The target is a bacterial YlxR family protein: MTGKHIPIRTCVGCRRRDAQERLVRIAVDQGRPVVDPMRKRPGRGAYVHADPVCATRAVRGRGLARGLRLGGAIPTDSQHLLLDQLMGEIAIESRRQ

The starting binder is a nanobody, numbered sequentially along its chain like the target: QVQLVESGGGLVQPRGSLRLSCAASGFTSSIFLVSWYRQAPGKEREMVSTILIRSGRTNYSDSVKGRFTISRDNAKNTVYLHMNSLKPEDTAVYYCNAFTDDDDPWGQGTQVTVSS

In silico complex, binder last:
């Protein structure tokens, strides 16, 4: 007997729950948040909708740093890079329609 | 802390073109991205296009893909919306919005009217 379990995660941008497959995973690499679209990176993850509003809220808000157990605010250069990675994932998702 | 001023709107015939400008002033180094929104009478404001200031990556709504192009001139702190193949349904007040490190300022808007 096997059933498919689709994990439910909370989006750190809008704070709503959704199926993991509709969210982009963010992991930590050497103390820095990185987008993990294949969900292959080890360790703690945070999740955000592939949506510009959720992406911008996640980058500026404290929810991402808290969810990833970072010791402080995400540095500005890391915020720019993360936002660019998230917006790239949004563009890929829209092309699959 | 960041102020935005839109310009370039006006009356245009169908299939015509316009270029909108969004000039930023103040603490412009805090801007992560700029978006264009539009609002037609009786409708909710909708996102049209977004550009990331550092990388130049762009996104477009389905209703404008292939017709509109967003671009930036970081030296002038200005973002442009190049609108081609205009249709009457593009008639709206167009607003720019900036996402900064602590607020999301809006411009006052510029009217675009495409005659039917």
């Amino acid at each position: 007997m096997t059933g498919k379990h689709i994990p439910i995660r909370t989006c750190v941008g809008c704070r709503r729950r959704d199926a993991q497959e509709r969210l982009v995973r963010i992991a930590v690499d050497q103390g820095r948040p990185v987008v993990d679209p294949m969900r292959k990176r080890p360790g703690r993850g945070a999740y955000v909708h592939a949506d510009p509003v959720c992406a911008t809220r996640a980058v500026r808000g404290r929810g991402l740093a808290r969810g990833l157990r970072l010791g402080g605010a995400i540095p500005t250069d890391s915020q720019h890079l993360l936002l660019d990675q998230l917006m790239g994932e949004i563009a890929i998702e829209s092309r699959r329609q | 802390q960041v102020q935005l001023v839109e310009s370039g709107g006006g009356l245009v015939q169908p299939r015509g073109s316009l270029r909108l400008s969004c000039a930023a002033s103040g603490f412009t180094s805090s801007i992560f991205l700029v978006s264009w929104y539009r609002q037609a009478p009786g409708k909710e404001r909708e996102m049209v296009s977004t550009i990331l200031i550092r990388s130049g990556r762009t996104n477009y709504s389905d209703s404008v893909k292939g017709r509109f192009t967003i671009s930036r001139d970081n030296a002038k702190n200005t973002v442009y919306l190049h609108m081609n193949s205009l249709k009457p349904e593009d008639t709206a007040v167009y607003y720019c919005n900036a996402f900064t490190d602590d607020d999301d300022p809006w411009g006052q808007g510029t009217q675009v009217t495409v005659s039917s």

All structures and binding outcomes here come from computation, not from experiment.

Mutant 1. What happens when the binder takes L33I in CDR1 together with F99S and T100I in CDR3?

Result: The combination is predicted to diminish binding, and no reliable pose emerges. In the starting design, L33 rests against target T56, F99 covers target T56, R60 and L83, and the backbone of T100 hydrogen-bonds to target R60. Trading a phenyl ring for a small polar serine plausibly removes useful packing, though any of the changes could contribute. The starting design remains the working design.

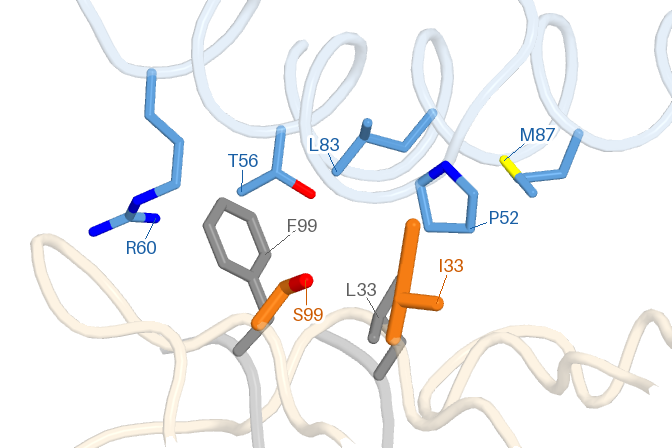
L33I and F99S near target T56, R60 and L83, with old side chains gray, new ones orange and target residues blue. Here and below, any dashes link polar atoms that lie close in one sampled model; a bond that most other predictions lack is treated as absent in the text.

Mutant 2. How do L52Y and N59K, both in CDR2, affect the binder?

Result: This pair is computed to be strongly unfavorable, leaving the binder without a dependable placement. L52 had nestled against target L83, D84 and M87 on a helix, while N59 only grazed target M87, I90 and A91. Tyrosine may fit the leucine's space poorly, and lysine brings charge to a nonpolar patch. Neither is kept.

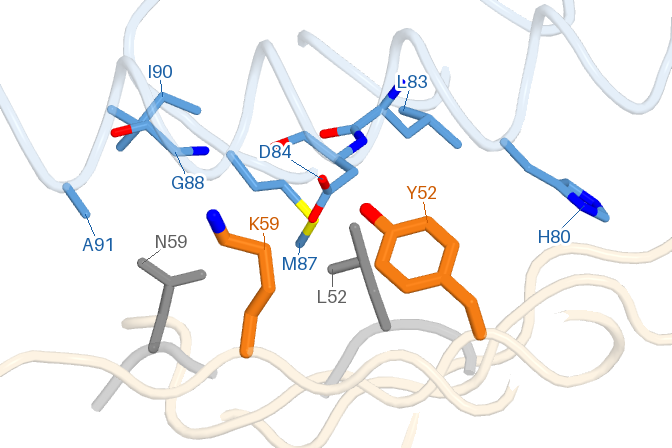
L52Y and N59K beside target L83, D84, M87 and I90.

Mutant 3. What does D101Y in CDR3 do?

Result: It is predicted to diminish binding. The aspartate scarcely reaches target R60, whereas tyrosine lies against target H80 and hydrogen-bonds to it. However, the pose moves, and binder F32, M47 and L52 lose touch with target Q79, P52 and L83, respectively. The new contact seems to cost more than it brings, so D101 stays.

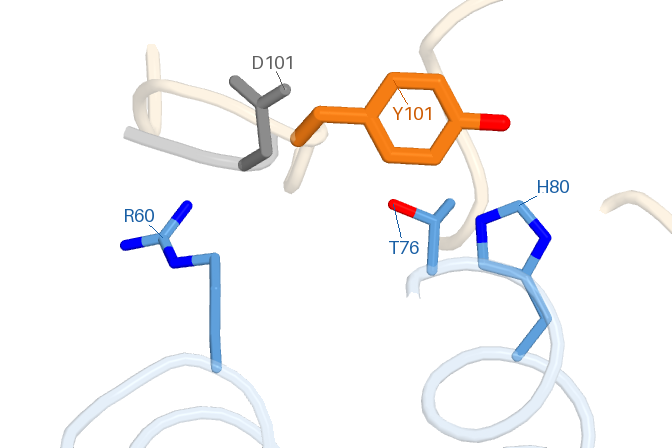
D101Y with target R60, T76 and H80.

Mutant 4. How does the binder fare with F32H, L52P and D103G, one change in each CDR?

Result: Binding is predicted to diminish sharply, and the pose becomes uncertain. F32 had covered target T76, Q79, H80 and L83, L52 had met the same helix, and the backbone of D103 had hydrogen-bonded to target R60. Histidine is more polar than phenylalanine, proline restricts a backbone and glycine loosens one, so the loss has several possible sources. All are discarded.

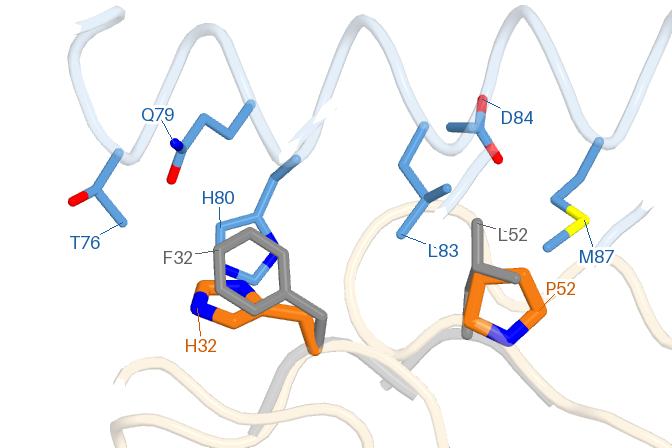
F32H and L52P, laid onto the earlier design's pose, near target Q79, H80, L83 and M87.

Mutant 5. What follows from pairing R54G in CDR2 with F99I in CDR3?

Result: Predicted binding is about unchanged. Glycine gives up the arginine's salt bridge with target D77 and only brushes target H80. I99 settles against target V53 and T56, leaving target R60 and L83. Elsewhere, binder F32 reaches target R60 and binder D104 pairs with target R57, while binder R57 loses its hydrogen bond to the backbone of target D84. Gains and losses may cancel, and the working design stands.

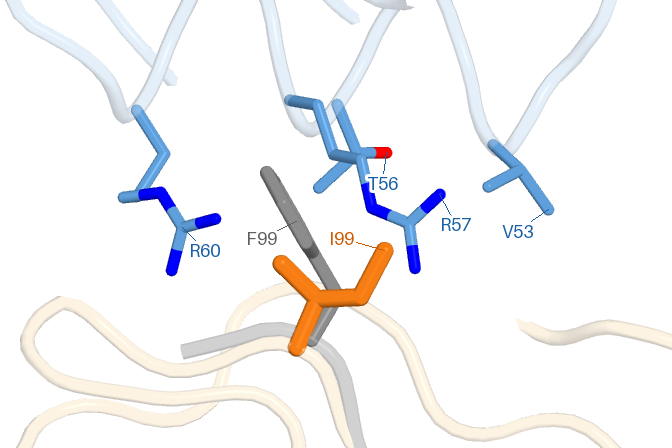
F99I near target V53, T56, R57 and R60, with the old binder laid onto the new pose.

Mutant 6. What is the effect of L33V alone?

Result: The change is computed to be unfavorable. Leucine contacts target T56, but the shorter valine meets target L83 instead, and neighboring binder F32 loses target Q79 and L83. Leucine's reach and shape probably help seat this part of CDR1, and it is retained.

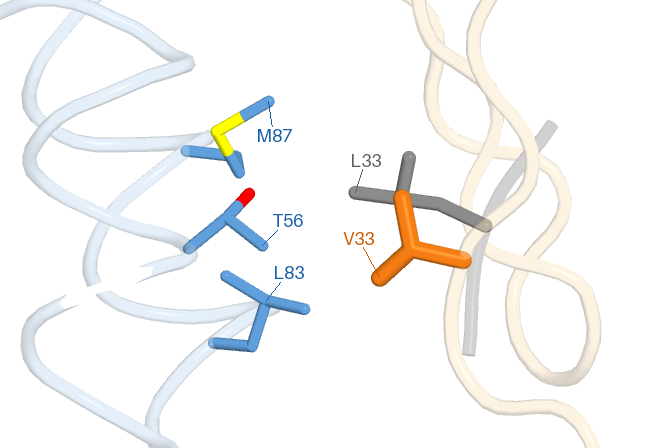
L33V with target T56, L83 and M87.

Mutant 7. What if L52G and D103G are made together?

Result: They are predicted to diminish binding greatly, with no trustworthy pose. Glycine at 52 has no side chain to lay against target L83, D84 and M87. The hydrogen bond from D103 to target R60 uses the binder's backbone, which a glycine could make too floppy. Every replacement of L52 so far has had a companion change, so its importance is likely but unproven. The pair is dropped.

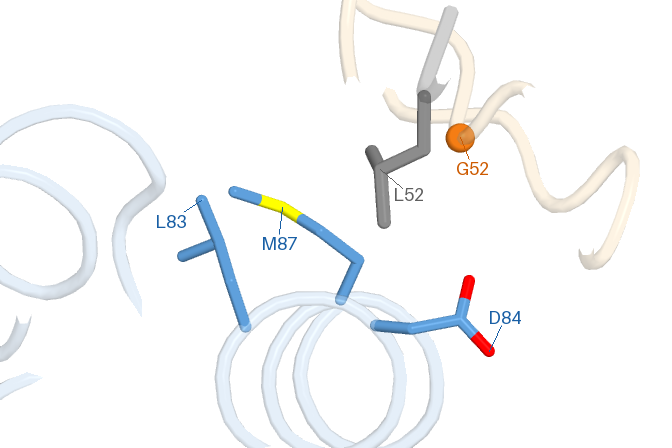
L52G facing target L83, D84 and M87.

Mutant 8. What comes of combining F32W, R54H and D104E?

Result: This set is predicted to boost binding. In a shifted pose, W32 keeps target Q79 and H80 and reaches target R60 in place of T76 and L83. H54 stays against target H80 without the salt bridge to target D77, and E104 pairs with target R57 where D104 paired with target R60. Binder L33 and T50 gain target P52, and framework M47 gains target I92, although D103 loses its backbone hydrogen bond. A broader ring and a longer acid may suit this arginine-bearing surface, but this mutant cannot apportion the credit. It becomes the working design.

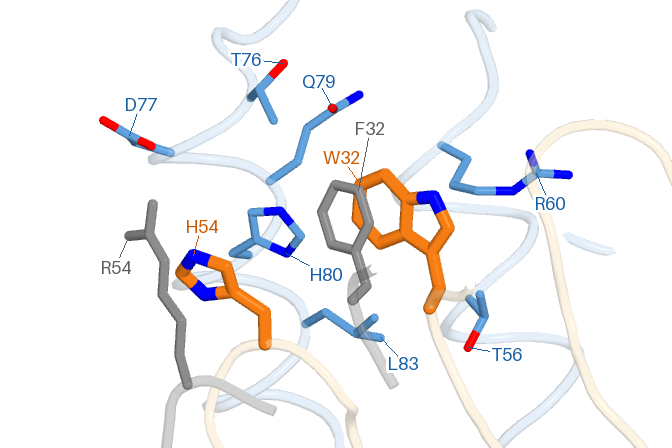
F32W and R54H among target R60, D77, Q79, H80 and L83.

Mutant 9. How does the binder respond to T50E and R57E in CDR2 plus T100S?

Result: The computed effect is highly unfavorable, and no convincing pose is found. T50 had touched target P52, binder R57 had formed a salt bridge and a hydrogen bond with target D84, and the backbone of T100 had bonded to target R60. Glutamates would put charge against a proline and a like charge beside an aspartate, either of which could be costly. Nothing carries forward.

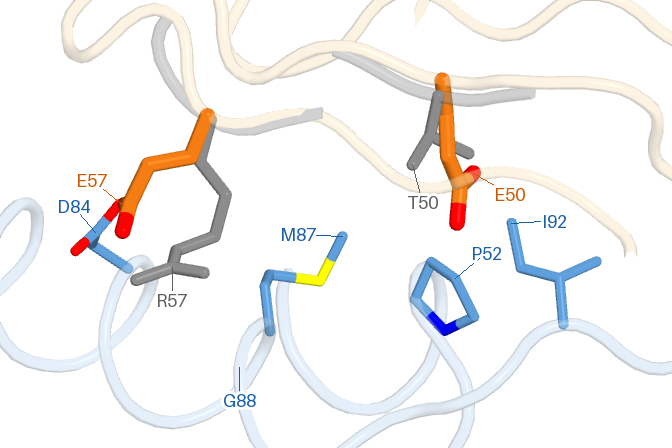
R57E and T50E, laid onto the earlier design's pose, near target P52, D84 and M87.

Mutant 10. What does W32F, restoring the original residue, do on its own?

Result: The reversal is predicted to diminish binding. Phenylalanine still meets target R60, Q79 and H80, and even adds target L83. Yet the pose shifts: binder M47 leaves target P52 and I92, and binder N59 loses its hydrogen bond to the backbone of target I90. This isolates a benefit of tryptophan, perhaps through how it positions the whole nanobody. W32 stays.

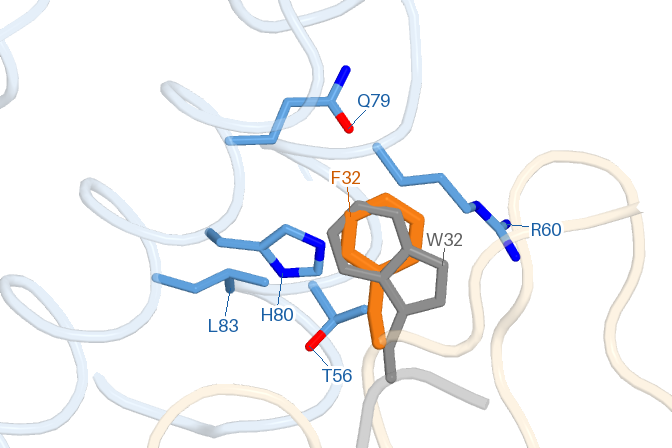
W32F with target R60, Q79, H80 and L83.

Mutant 11. What happens when F99I is made by itself in the working design?

Result: Here the change is computed to be favorable. Isoleucine keeps the phenylalanine's contacts with target V53, T56 and R60 and releases target R57. Binder W32 gains target T56, L33 gains target V53 and N59 gains target P52, while M47 loses target P52 and I92. A compact hydrophobic side chain may let its neighbors settle closer to this helix. I99 joins the working design.

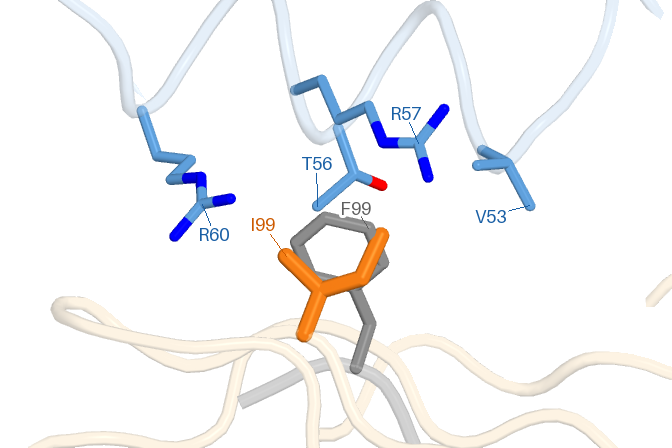
F99I against target V53, T56, R57 and R60.

Mutant 12. How do the CDR2 changes I53T and S55A play out?

Result: Together they are predicted to boost binding. Position 53 has no lasting contact with the target as either residue, and A55 simply rests against target D84, to which serine had hydrogen-bonded. In the framework, E46 gains target R95 and M47 recovers target P52 and I92. The local contacts do not explain the improvement, and neither change can be singled out. Both enter the working design.

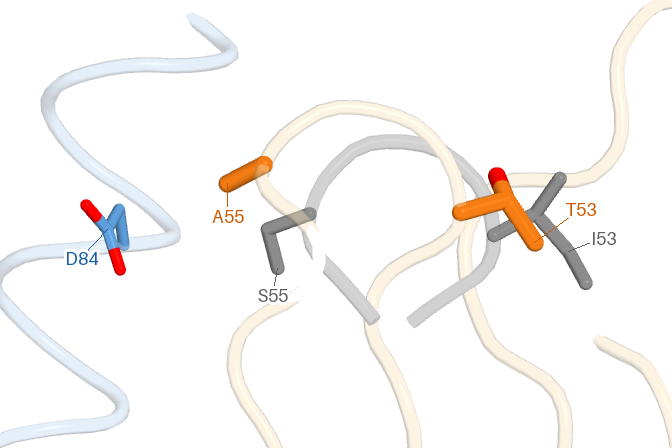
S55A and I53T, shown with target D84.

Mutant 13. What is the outcome of L33M, N59L and T100W?

Result: The mutant is computed to be unfavorable. M33 adds target V53 to the leucine's contacts, and W100 preserves the backbone hydrogen bond to target R60. L59 touches target M87 and A91 but cannot make the asparagine's hydrogen bonds to the backbone of target M87 and I90. Binder M47 and S61 also lose target I92. A weaker hold on that target loop is a plausible cause, and the working design is unchanged.

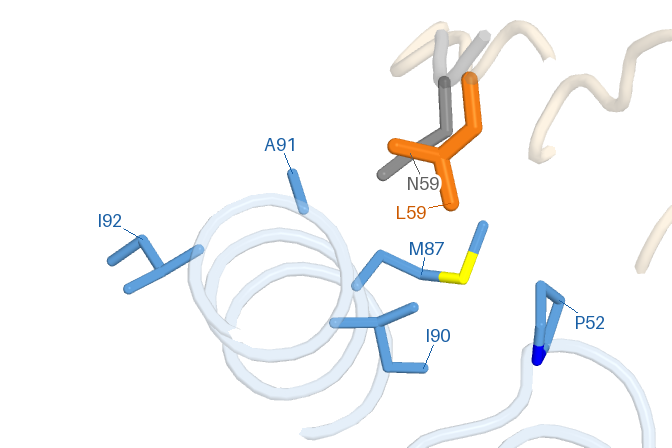
N59L near target M87, I90, A91 and I92.

Mutant 14. Where do H54Y, I99S and E104Q leave the binder?

Result: Predicted binding diminishes steeply. Y54 stays against target H80 and hydrogen-bonds to its backbone. S99 hydrogen-bonds to target T56 but abandons target V53 and R60. Neutral Q104 exchanges salt bridges with target R57 and R60 for hydrogen bonds to target T56 and the V53 backbone. The pose moves as well. New hydrogen bonds appear to be poor compensation for lost packing and charge pairing, and none of the changes is adopted.

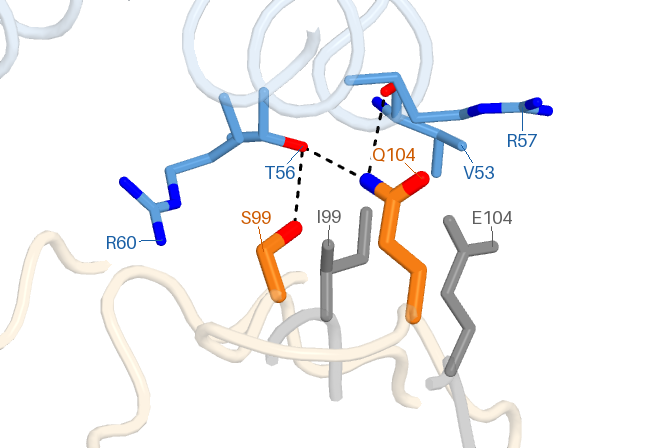
E104Q and I99S with target V53, T56, R57 and R60.

Mutant 15. What does the binder change R57T do?

Result: It is computed to be roughly neutral. Threonine keeps contact with target M87 but loses target G88 and both polar links to target D84. As the pose adjusts, binder K65 hydrogen-bonds to target S94 and binder L33 reaches target V53, while M47 loses target P52 and I92. The arginine's salt bridge thus looks dispensable, though the working design keeps R57.

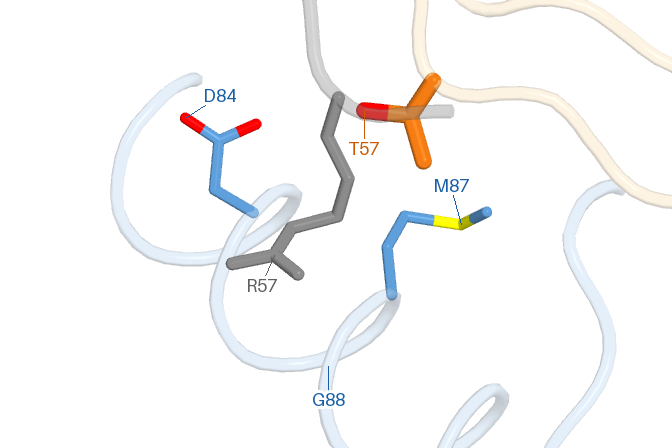
R57T beside target D84, M87 and G88.

Mutant 16. How does a mutant carrying W32H, A55K and E104Q compare?

Result: A large drop in binding is predicted. W32 had spanned target T56, R60, Q79, H80 and L83, whereas histidine holds only target R60, with a hydrogen bond. K55 gains a salt bridge with target D84, but Q104 trades its ionic pairing with target R57 and R60 for a hydrogen bond and contact with target R57. The pose shifts, and the new salt bridge apparently cannot offset the losses. The mutant is set aside.

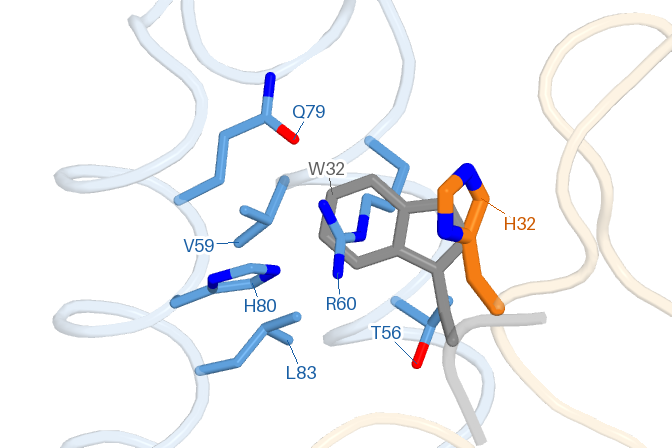
W32H among target T56, R60, Q79, H80 and L83.

Mutant 17. What do H54F and D103L bring?

Result: They are predicted to leave binding much as it is. F54 keeps the histidine's contact with target H80 and adds target L83, while position 103 only skims target R60 as either aspartate or leucine. Both sites seem to tolerate a hydrophobic residue without clear reward, so the working design stays put.

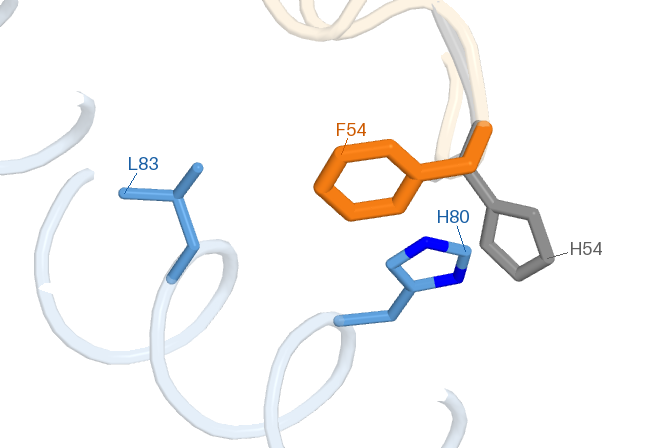
H54F next to target H80 and L83.

Mutant 18. What happens with L33Y, R57Y and D102E?

Result: This combination is computed to be very unfavorable. Y33 adds target V53 to P52 and T56. Binder Y57 lies against target P52 and M87, losing the links to target D84, and E102 just grazes target R60, where D102 had no stable contact. The pose shifts, parting binder E46 and M47 from the target. Since R57T loses the same D84 links harmlessly, the bulk of the tyrosines is a likelier cause. These changes are not kept.

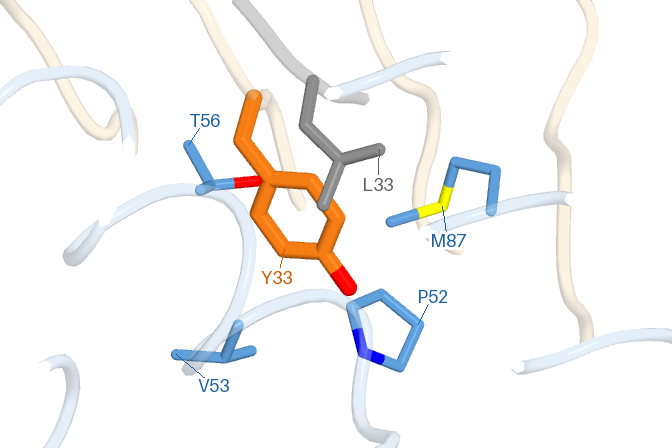
L33Y with target P52, V53, T56 and M87.

Mutant 19. How do W32Y, H54S and E104G affect the binder?

Result: They are predicted to diminish binding severely, and the model offers no credible pose. Tyrosine is narrower than the tryptophan that stretched from target T56 to L83, serine has little to set against target H80, and glycine cannot pair with target R57 or R60. The individual costs cannot be separated, and the working design is retained.

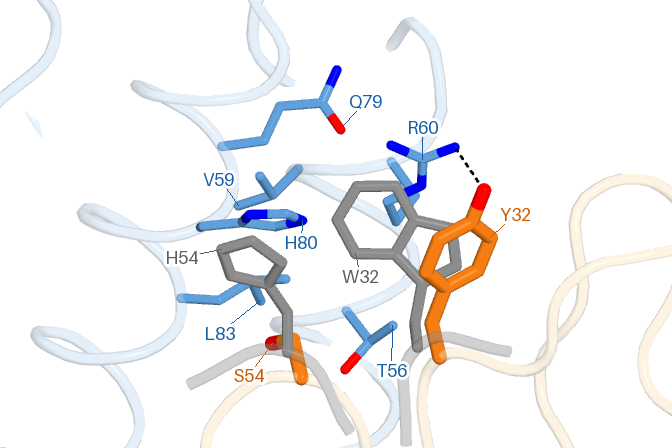
W32Y and H54S near target T56, R60, Q79, H80 and L83.

The best design overall is mutant 12, carrying F32W, I53T, R54H, S55A, F99I and D104E. It has a confidently modelled interface and is predicted to bind far better than the starting design.

Its sequence is: QVQLVESGGGLVQPRGSLRLSCAASGFTSSIWLVSWYRQAPGKEREMVSTILTHAGRTNYSDSVKGRFTISRDNAKNTVYLHMNSLKPEDTAVYYCNAITDDDEPWGQGTQVTVSS

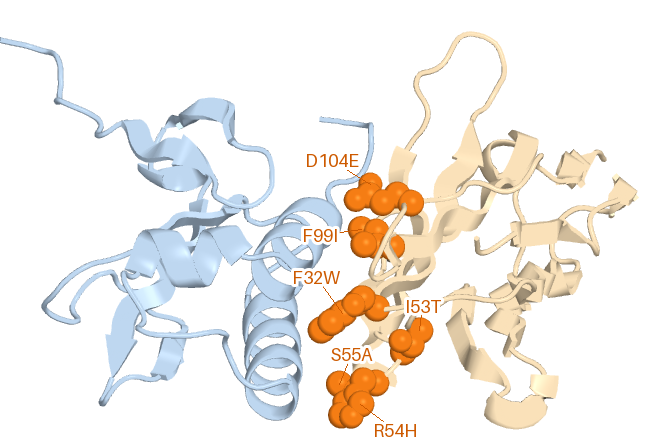
The whole final complex, with the target pale blue, the binder pale orange and side chains that differ from the start as orange spheres.

For this target, the predictions favor hydrophobic side chains fitted to the helical surfaces around target T56 and L83. Single changes give the firmest guidance: tryptophan over phenylalanine at binder position 32, leucine over valine at 33, and, in the W32 background, isoleucine over phenylalanine at 99. Combined changes also suggest keeping binder L52 against target L83 and M87, an acid at binder 104 for target R57 and R60, and binder N59 to hydrogen-bond with the backbone of target M87 and I90. The backbone of binder T100 holds target R60, and framework residues extend the interface to target I92 and R95.

There is more freedom at binder 54, where histidine or phenylalanine can meet target H80, and at binder 57, where threonine does about as well as arginine. Alanine suffices at binder 55, alongside T53. The predictions disfavor tyrosine at binder 101 and, less certainly, small or polar residues at 32 and 99, any of the tested replacements for L52, acids at 50 and 57, and loss of charge at 104. An added hydrogen bond or salt bridge is not expected to help if it comes at the expense of the packing that seats the binder.